Interviewer: How does a small helical binder grip a largely greasy surface, edged with polar side chains and exposed backbone? That is the problem posed by this site on a LuxR family transcriptional regulator.

The target: MEAHRPILAPEDEVPFRLAQLLLLLDAVAGQGAGGASLERIGYYDFLSANPFLVVPAEGREASLLRLAGFDPQVLAYASSSQRFTSRRERIQHDLSLLVAYGCCQVHNSGGVLAYSITMDGQLLSAQFTATYASSFSTAASIVVRRLRKLSDKRLREQTAHWLRPDGGGGPAAALMSVLGPAPRTSAAPWEG

The starting 63-residue minibinder: MKKKKIIKIVKKLAKKYGTKNVGAIVFFLLLFVFENDDDDDDDDDDDDVDTLIRIIVFFFDDP

Predicted structure:
């Protein structure tokens, strides 16, 4: 039994959330991105905990995720839509703490604030070697790699589609309303 | 004000997890201390350490 599945609320503890965000930011940096907006981090955070929403059930990536302990029949975080409706404010606060501690930096990218891991943050995240941290890093890397090419608009639309089975107006709609659109120039329709 | 409590907790955690992870433990401790304002002068240090240890096992291997 994988301990600490969704009935345990370790995410109520700031250190847990910051460590997990740091692993996510490290995965973003590892994919060559210069950072991610608050909205993208929100999607990446949720999808990295539920990577089979993004990754088909077959193939090399699915095999890696199963070896890391993920189950395509289990949806983490979705059991409490109210926790997800306040998630943007929580992630923003947590990122501000990482910035204050020198593990994350903020810069303007095309009129939208982008967050990226610092060298100190990378050194700290490298010490997170336990099974949970390794499994989350694996999922985050796969999710970010698959989604980094989508515009914010496409990512928002795709995420709403993946959460459609919850009744269309349930957790997916709440998630989209909390995260909102990020940049006004997110669409690159001619690039696909 | 909080530095004496931090040093005490760091020593307890270093005994539990060894000195190899002290830097990361200090980082988590600082976050926990600044987040938790109700650990004034009481002897709930052991409760704070136990709570932090439950979080640490997600990220640091058992020594």
């Amino acid at each position: 039994m994988e301990a600490h599945r969704p009935i345990l609320a370790p995410e109520d503890e700031v250190p847990f959330r910051l460590a997990q965000l740091l692993l996510l930011l490290d995965a973003v940096a590892g994919q060559g991105a210069g950072g991610a907006s608050l909205e993208r981090i929100g999607y990446y955070d949720f999808l990295s905990a539920n990577p089979f929403l993004v990754v088909p059930a077959e193939g090399r990536e699915a095999s890696l995720l199963r070896l890391a302990g993920f189950d395509p029949q289990v949806l983490a975080y979705a059991s409490s839509s109210q926790r997800f409706t306040s998630r943007r404010e929580r992630i923003q606060h947590d990122l501000s703490l990482l910035v204050a501690y020198g593990c994350c930096q903020v810069h303007n990218s095309g009129g939208v604030l982008a967050y990226s891991i610092t060298m100190d943050g990378q050194l700290l995240s490298a010490q997170f070697t336990a099974t949970y941290a390794s499994s989350f890093s694996t999922a985050a890397s796969i999710v970010v790699r698959r989604l980094r090419k989508l515009s914010d608009k496409r990512l928002r639309e795709q995420t709403a589609h993946w959460l459609r089975p919850d009744g269309g107006g349930g957790p997916a709609a709440a998630l989209m309303s909390v995260l909102g659109p990020a940049p006004r120039t997110s669409a690159a329709p001619w690039e696909g | 004000m909080k530095k004496k409590k931090i040093i005490k907790i760091v020593k307890k955690l270093a005994k539990k997890y060894g000195t190899k992870n002290v830097g990361a433990i200090v980082f988590f401790l600082l976050l926990f201390v600044f987040e938790n304002d109700d650990d004034d002068d009481d002897d709930d240090d052991d409760d704070d350490v136990d709570t932090l240890i439950r979080i640490i096992v997600f990220f640091f291997d058992d020594p």

Designer: It must fit the nonpolar surface without stranding polar groups. All structures and outcomes here are predictions, not measurements of affinity.

Interviewer: The first step makes two binder substitutions, E35->A and F59->P. What do the old residues touch?

Designer: E35, in helix 2, rests on target V14. F59, in helix 3, contacts target F16, A19, L23, F128 and Y132, and forms backbone hydrogen bonds with T129 and A130. Computed binding goes down, and no reliable pose emerges. Proline removes both a ring and a backbone NH, a plausible cause, though E35->A may contribute.

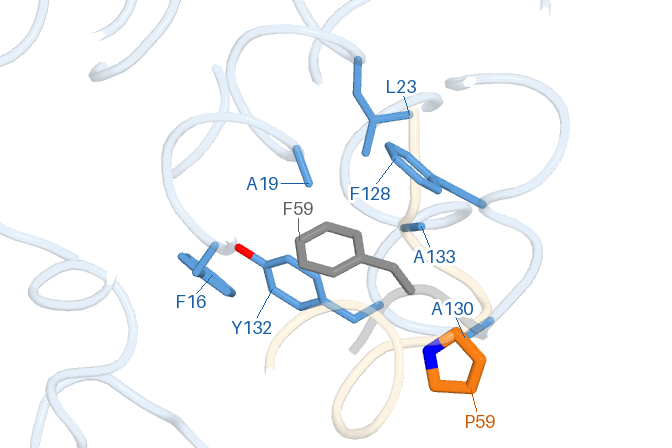
F59->P overlaid on the earlier pose near target F16, F128 and Y132, with the old side chain gray, the new orange and target residues blue. The close-ups each come from a single predicted structure, whose polar contacts are dashed; the text goes by what most predictions agree on, which may be fewer bonds.

Interviewer: What about A24->L with E35->L?

Designer: A24 sits against target Q127, and E35 against V14. The modelled interface deteriorates, leaving the binder's placement uncertain. Leucine might crowd the alanine's space, but either substitution could be responsible.

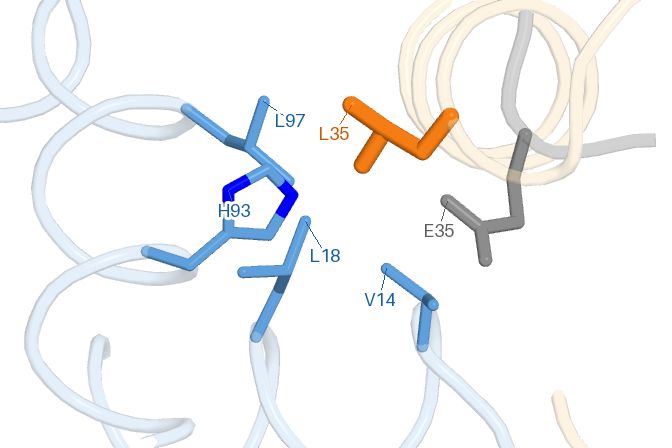
E35->L near target V14, L18 and L97.

Interviewer: And F32->I with F58->M?

Designer: F32 covers target P15. F58 meets target P10, F16 and Y132, and its backbone bonds to A133. The pair is expected to reduce affinity. There is no dependable pose to inspect, but flexible or branched chains may replace flat rings poorly.

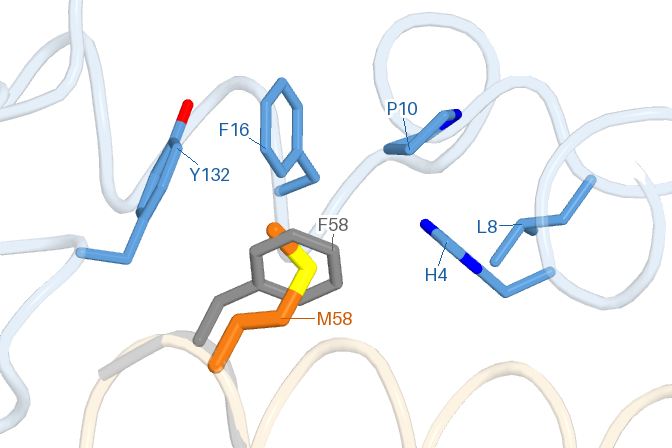
F58->M near target P10, F16 and Y132.

Interviewer: How do N21->D and E35->F fare?

Designer: N21, in a loop, grazes target Q127, while E35 lies on V14. Computed binding falls, without a settled pose. Alanine, leucine and phenylalanine at 35 all accompany losses, suggesting a polar tip is useful, although none is tested alone.

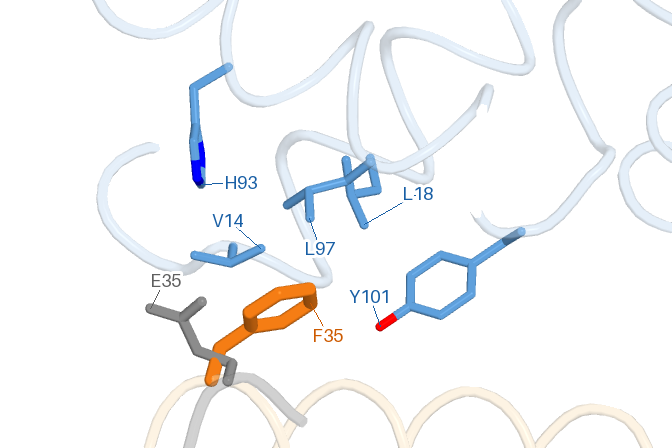
E35->F near target V14, L97 and Y101.

Interviewer: Next come F58->Y and F59->I.

Designer: These neighboring rings share target F16 and Y132. The modelled interface worsens, and the docking is unclear. Tyrosine keeps its ring whereas isoleucine does not, so I suspect position 59.

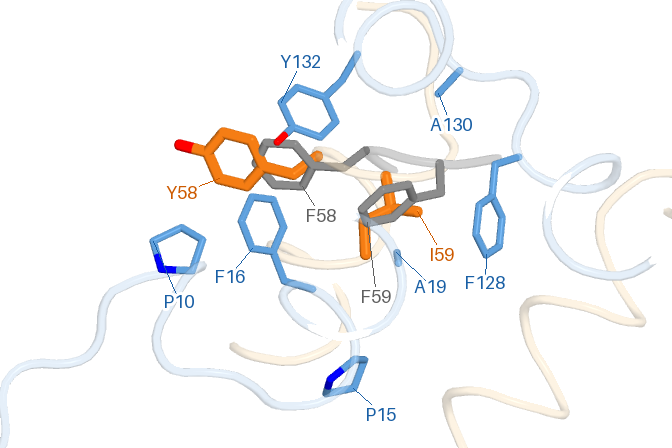
F58->Y and F59->I near target F16, F128 and Y132.

Interviewer: What happens with L30->F and F34->Y?

Designer: L30 has no lasting target contact, and F34 only brushes target Y101. Computed binding stays about level, so the starting design remains the current lead. F30 reaches Y101, and Y34 skims L97 and Y101, contacts perhaps too peripheral to matter.

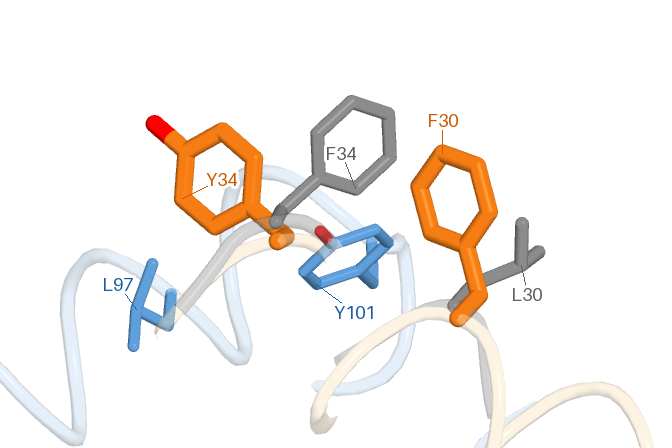
L30->F and F34->Y beside target L97 and Y101.

Interviewer: And A24->E with F60->Y?

Designer: A24 touches target Q127, and F60, in the binder's tail, lies on Q127 and F128. Predicted affinity drops, with no trustworthy pose. Burying a charge at 24 could be costly, but the added hydroxyl at 60 cannot be excluded.

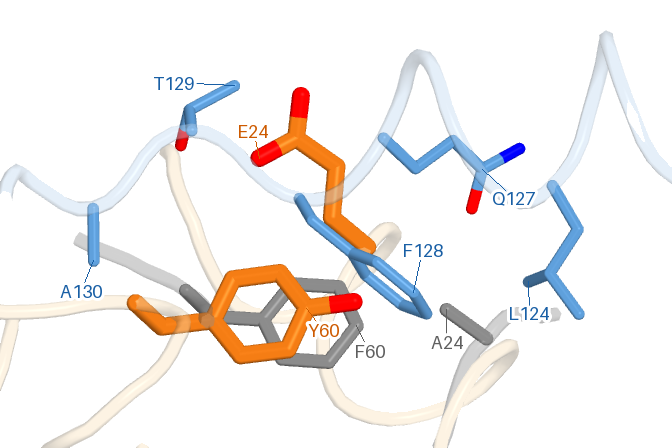
A24->E and F60->Y near target Q127 and F128.

Interviewer: What does F59->S do alone?

Designer: It removes the ring lodged among target F16, A19, L23, F128 and Y132. Computed binding goes down, and the binder finds no definite position. Serine can still make backbone hydrogen bonds, so the ring itself appears important, consistent with the proline and isoleucine results.

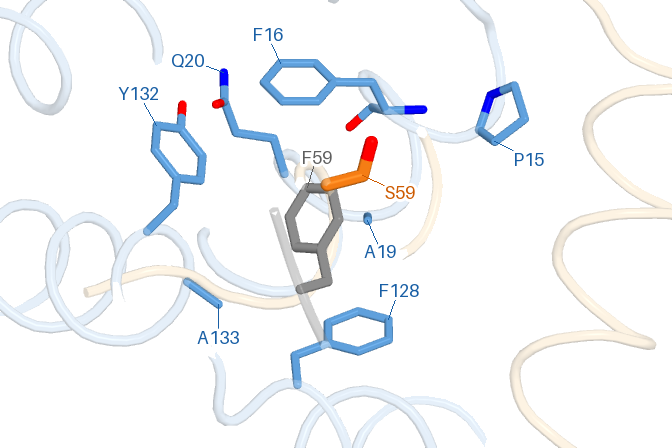
F59->S overlaid on the earlier pose near target F16, F128 and Y132.

Interviewer: Now L31->V with V57->S?

Designer: L31 contacts target L18 and Y101, while V57 scarcely reaches A130. The modelled interface improves, and both substitutions enter the current lead. V31 keeps leucine's partners and adds V14 and P15, while S57 remains marginal. The shorter branch may let helix 2 seat more snugly, though the substitutions are not separated.

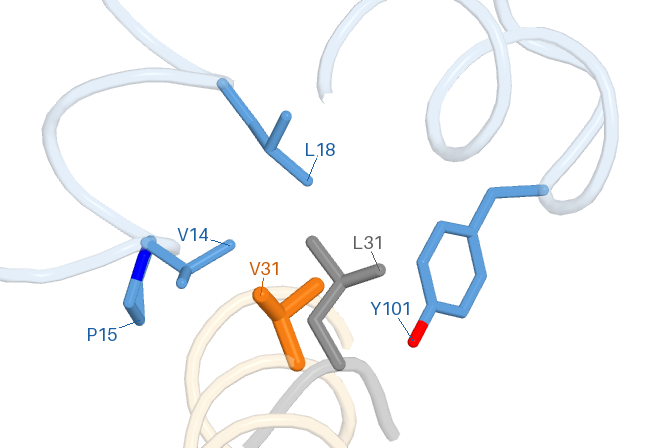
L31->V among target V14, P15, L18 and Y101.

Interviewer: How about F28->W and D47->Q?

Designer: F28 nestles against target P15, A19 and F128, and D47 has no regular partner on the target. Together they are expected to reduce affinity, so neither is kept. W28 adds target L18 and L124, while Q47 stays uninvolved. The contacts don't explain the loss, though the larger ring may fit awkwardly.

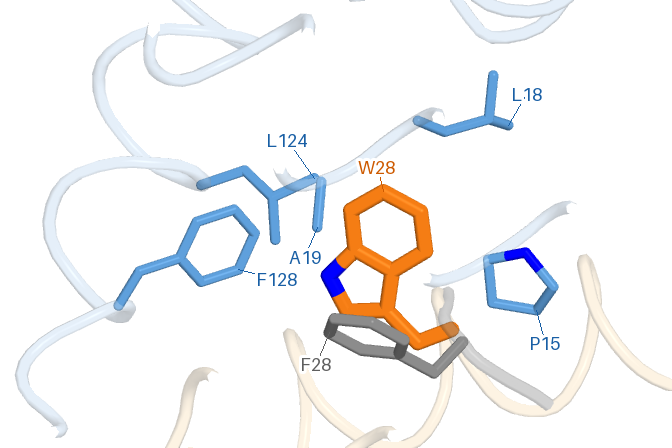
F28->W among target P15, L18, A19, L124 and F128.

Interviewer: What follows from V10->S and R54->Q?

Designer: V10, in helix 1, makes no consistent target contact, and R54 just brushes target L8. Computed binding goes up, and both join the current lead. S10 stays off the interface, but Q54 hydrogen-bonds to the backbone of target R5 and I7 and leans on P6 and I7. Binder D37 gains a salt bridge to target R83, while binder D61 loses its bond to T129. Glutamine's amide suits exposed backbone, which may explain the gain, although S10 could contribute.

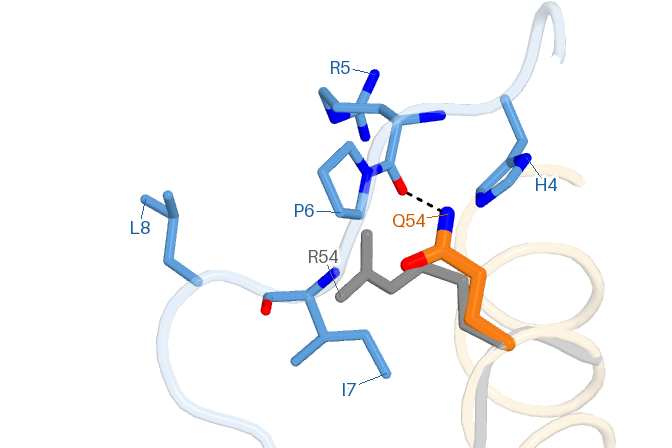
R54->Q alongside target R5, P6, I7 and L8.

Interviewer: And F60->V by itself?

Designer: F60 lies over target Q127 and F128. This substitution is expected to enhance affinity and is carried into the current lead. V60 only skims those residues and A130. However, binder A24 gains a backbone hydrogen bond to Q127 and contact with F128, and binder F59 reaches Q20, while the D37 salt bridge disappears. Removing bulk probably lets the neighbors settle closer.

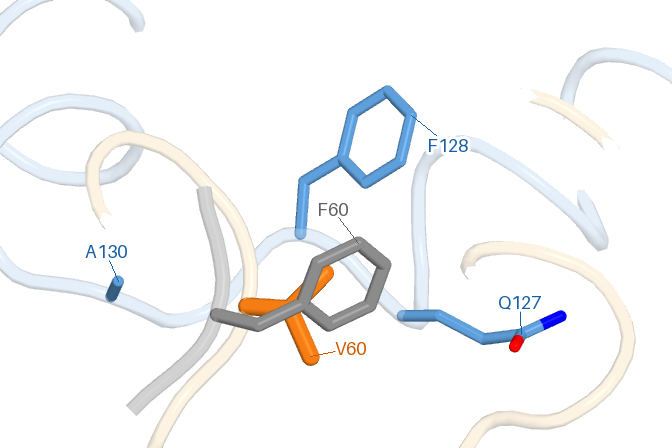
F60->V near target Q127, F128 and A130.

Interviewer: What about F58->Y with D61->P?

Designer: F58 sits on target P10, F16 and Y132. In the current lead, D61 again hydrogen-bonds to target T129, and it touches A130. Computed binding is essentially unchanged, and neither is adopted. Y58 preserves the ring's contacts, while P61 rests on T129 and A130, perhaps compensating for the lost bond.

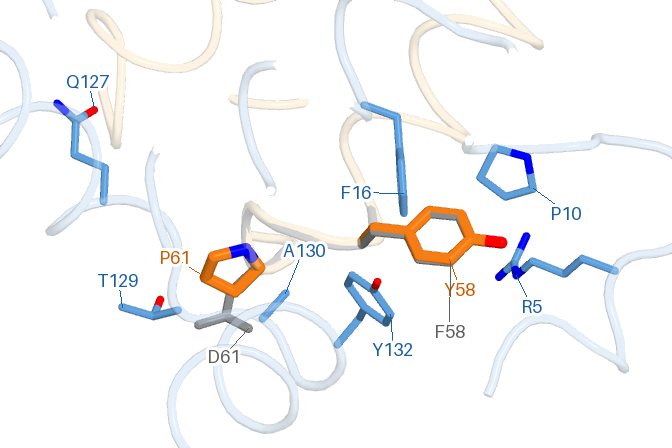
F58->Y and D61->P near target F16, T129, A130 and Y132.

Interviewer: And G23->I with F58->Y?

Designer: G23 lightly touches target L124 and Q127, and F58 has the same partners as before. The modelled interface holds steady, so the current lead stands. Y58 keeps its contacts. I23 meets L124 and makes a backbone hydrogen bond to Q127, but binder F59 loses Q20, so the effects may cancel.

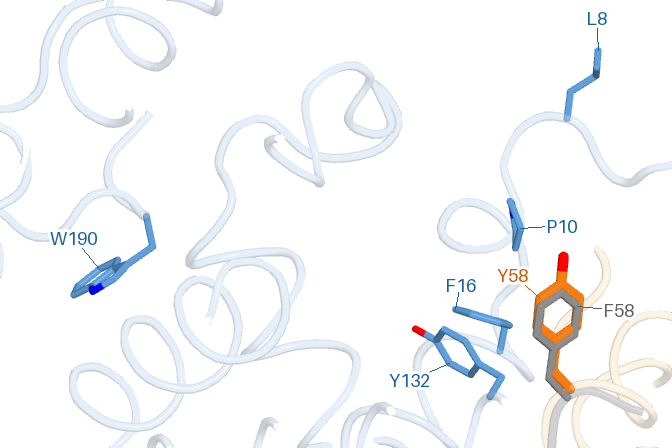
F58->Y near target P10, F16 and Y132.

Interviewer: What does K16->R with F58->Y give?

Designer: Binder K16 has no persistent target contact, while F58 occupies its patch on P10, F16 and Y132. Predicted affinity hardly moves, and neither is retained. R16 stays off the interface, and Y58 again mimics phenylalanine. That tolerance points toward F59->I as the cause of the earlier paired loss, albeit in a different background.

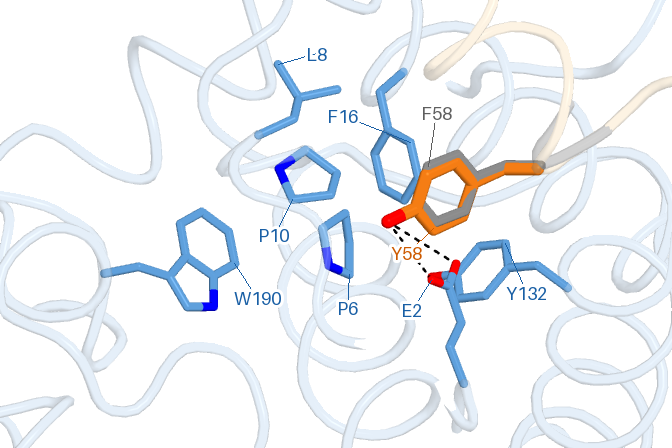
F58->Y beside target L8, P10, F16 and Y132.

Interviewer: Which design comes out best overall?

Designer: The one carrying V10->S, L31->V, R54->Q, V57->S and F60->V. Its computed binding is far better than the start's, and its interface is predicted with confidence.

Its sequence: MKKKKIIKISKKLAKKYGTKNVGAIVFFLLVFVFENDDDDDDDDDDDDVDTLIQIISFFVDDP

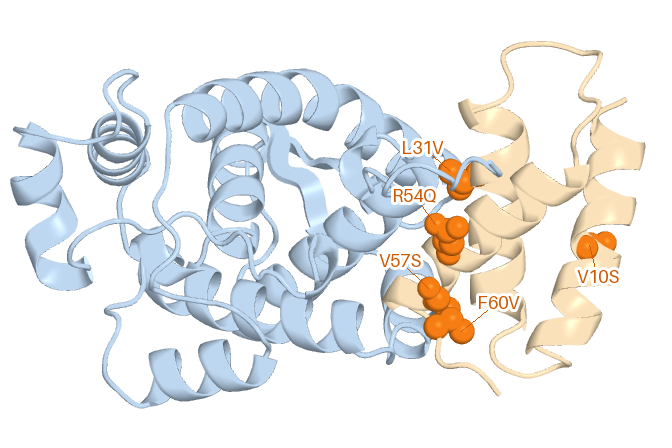
The final complex, with the target pale blue, the binder pale orange and substituted side chains as orange spheres.

Interviewer: So what does this target want from a binder?

Designer: The predictions favor an aromatic core: F59 among target F16, F128 and Y132, phenylalanine or tyrosine at 58, and backbone hydrogen bonds from this pair to target T129, A130 and A133. Binder F27, F28, F32 and I55 extend the nonpolar contact across target L18, P15 and F16.

Around that core they favor compact side chains: valine at 60 and, on paired evidence, valine at 31 and alanine at 24. Glutamate suits 35, where it hydrogen-bonds to target Y101 in the final model. Glutamine may help at 54, though its contacts are not evident in that model. The predictions argue against losing the ring at 59 and, less firmly, against a nonpolar 35 or extra bulk at 24 and 28.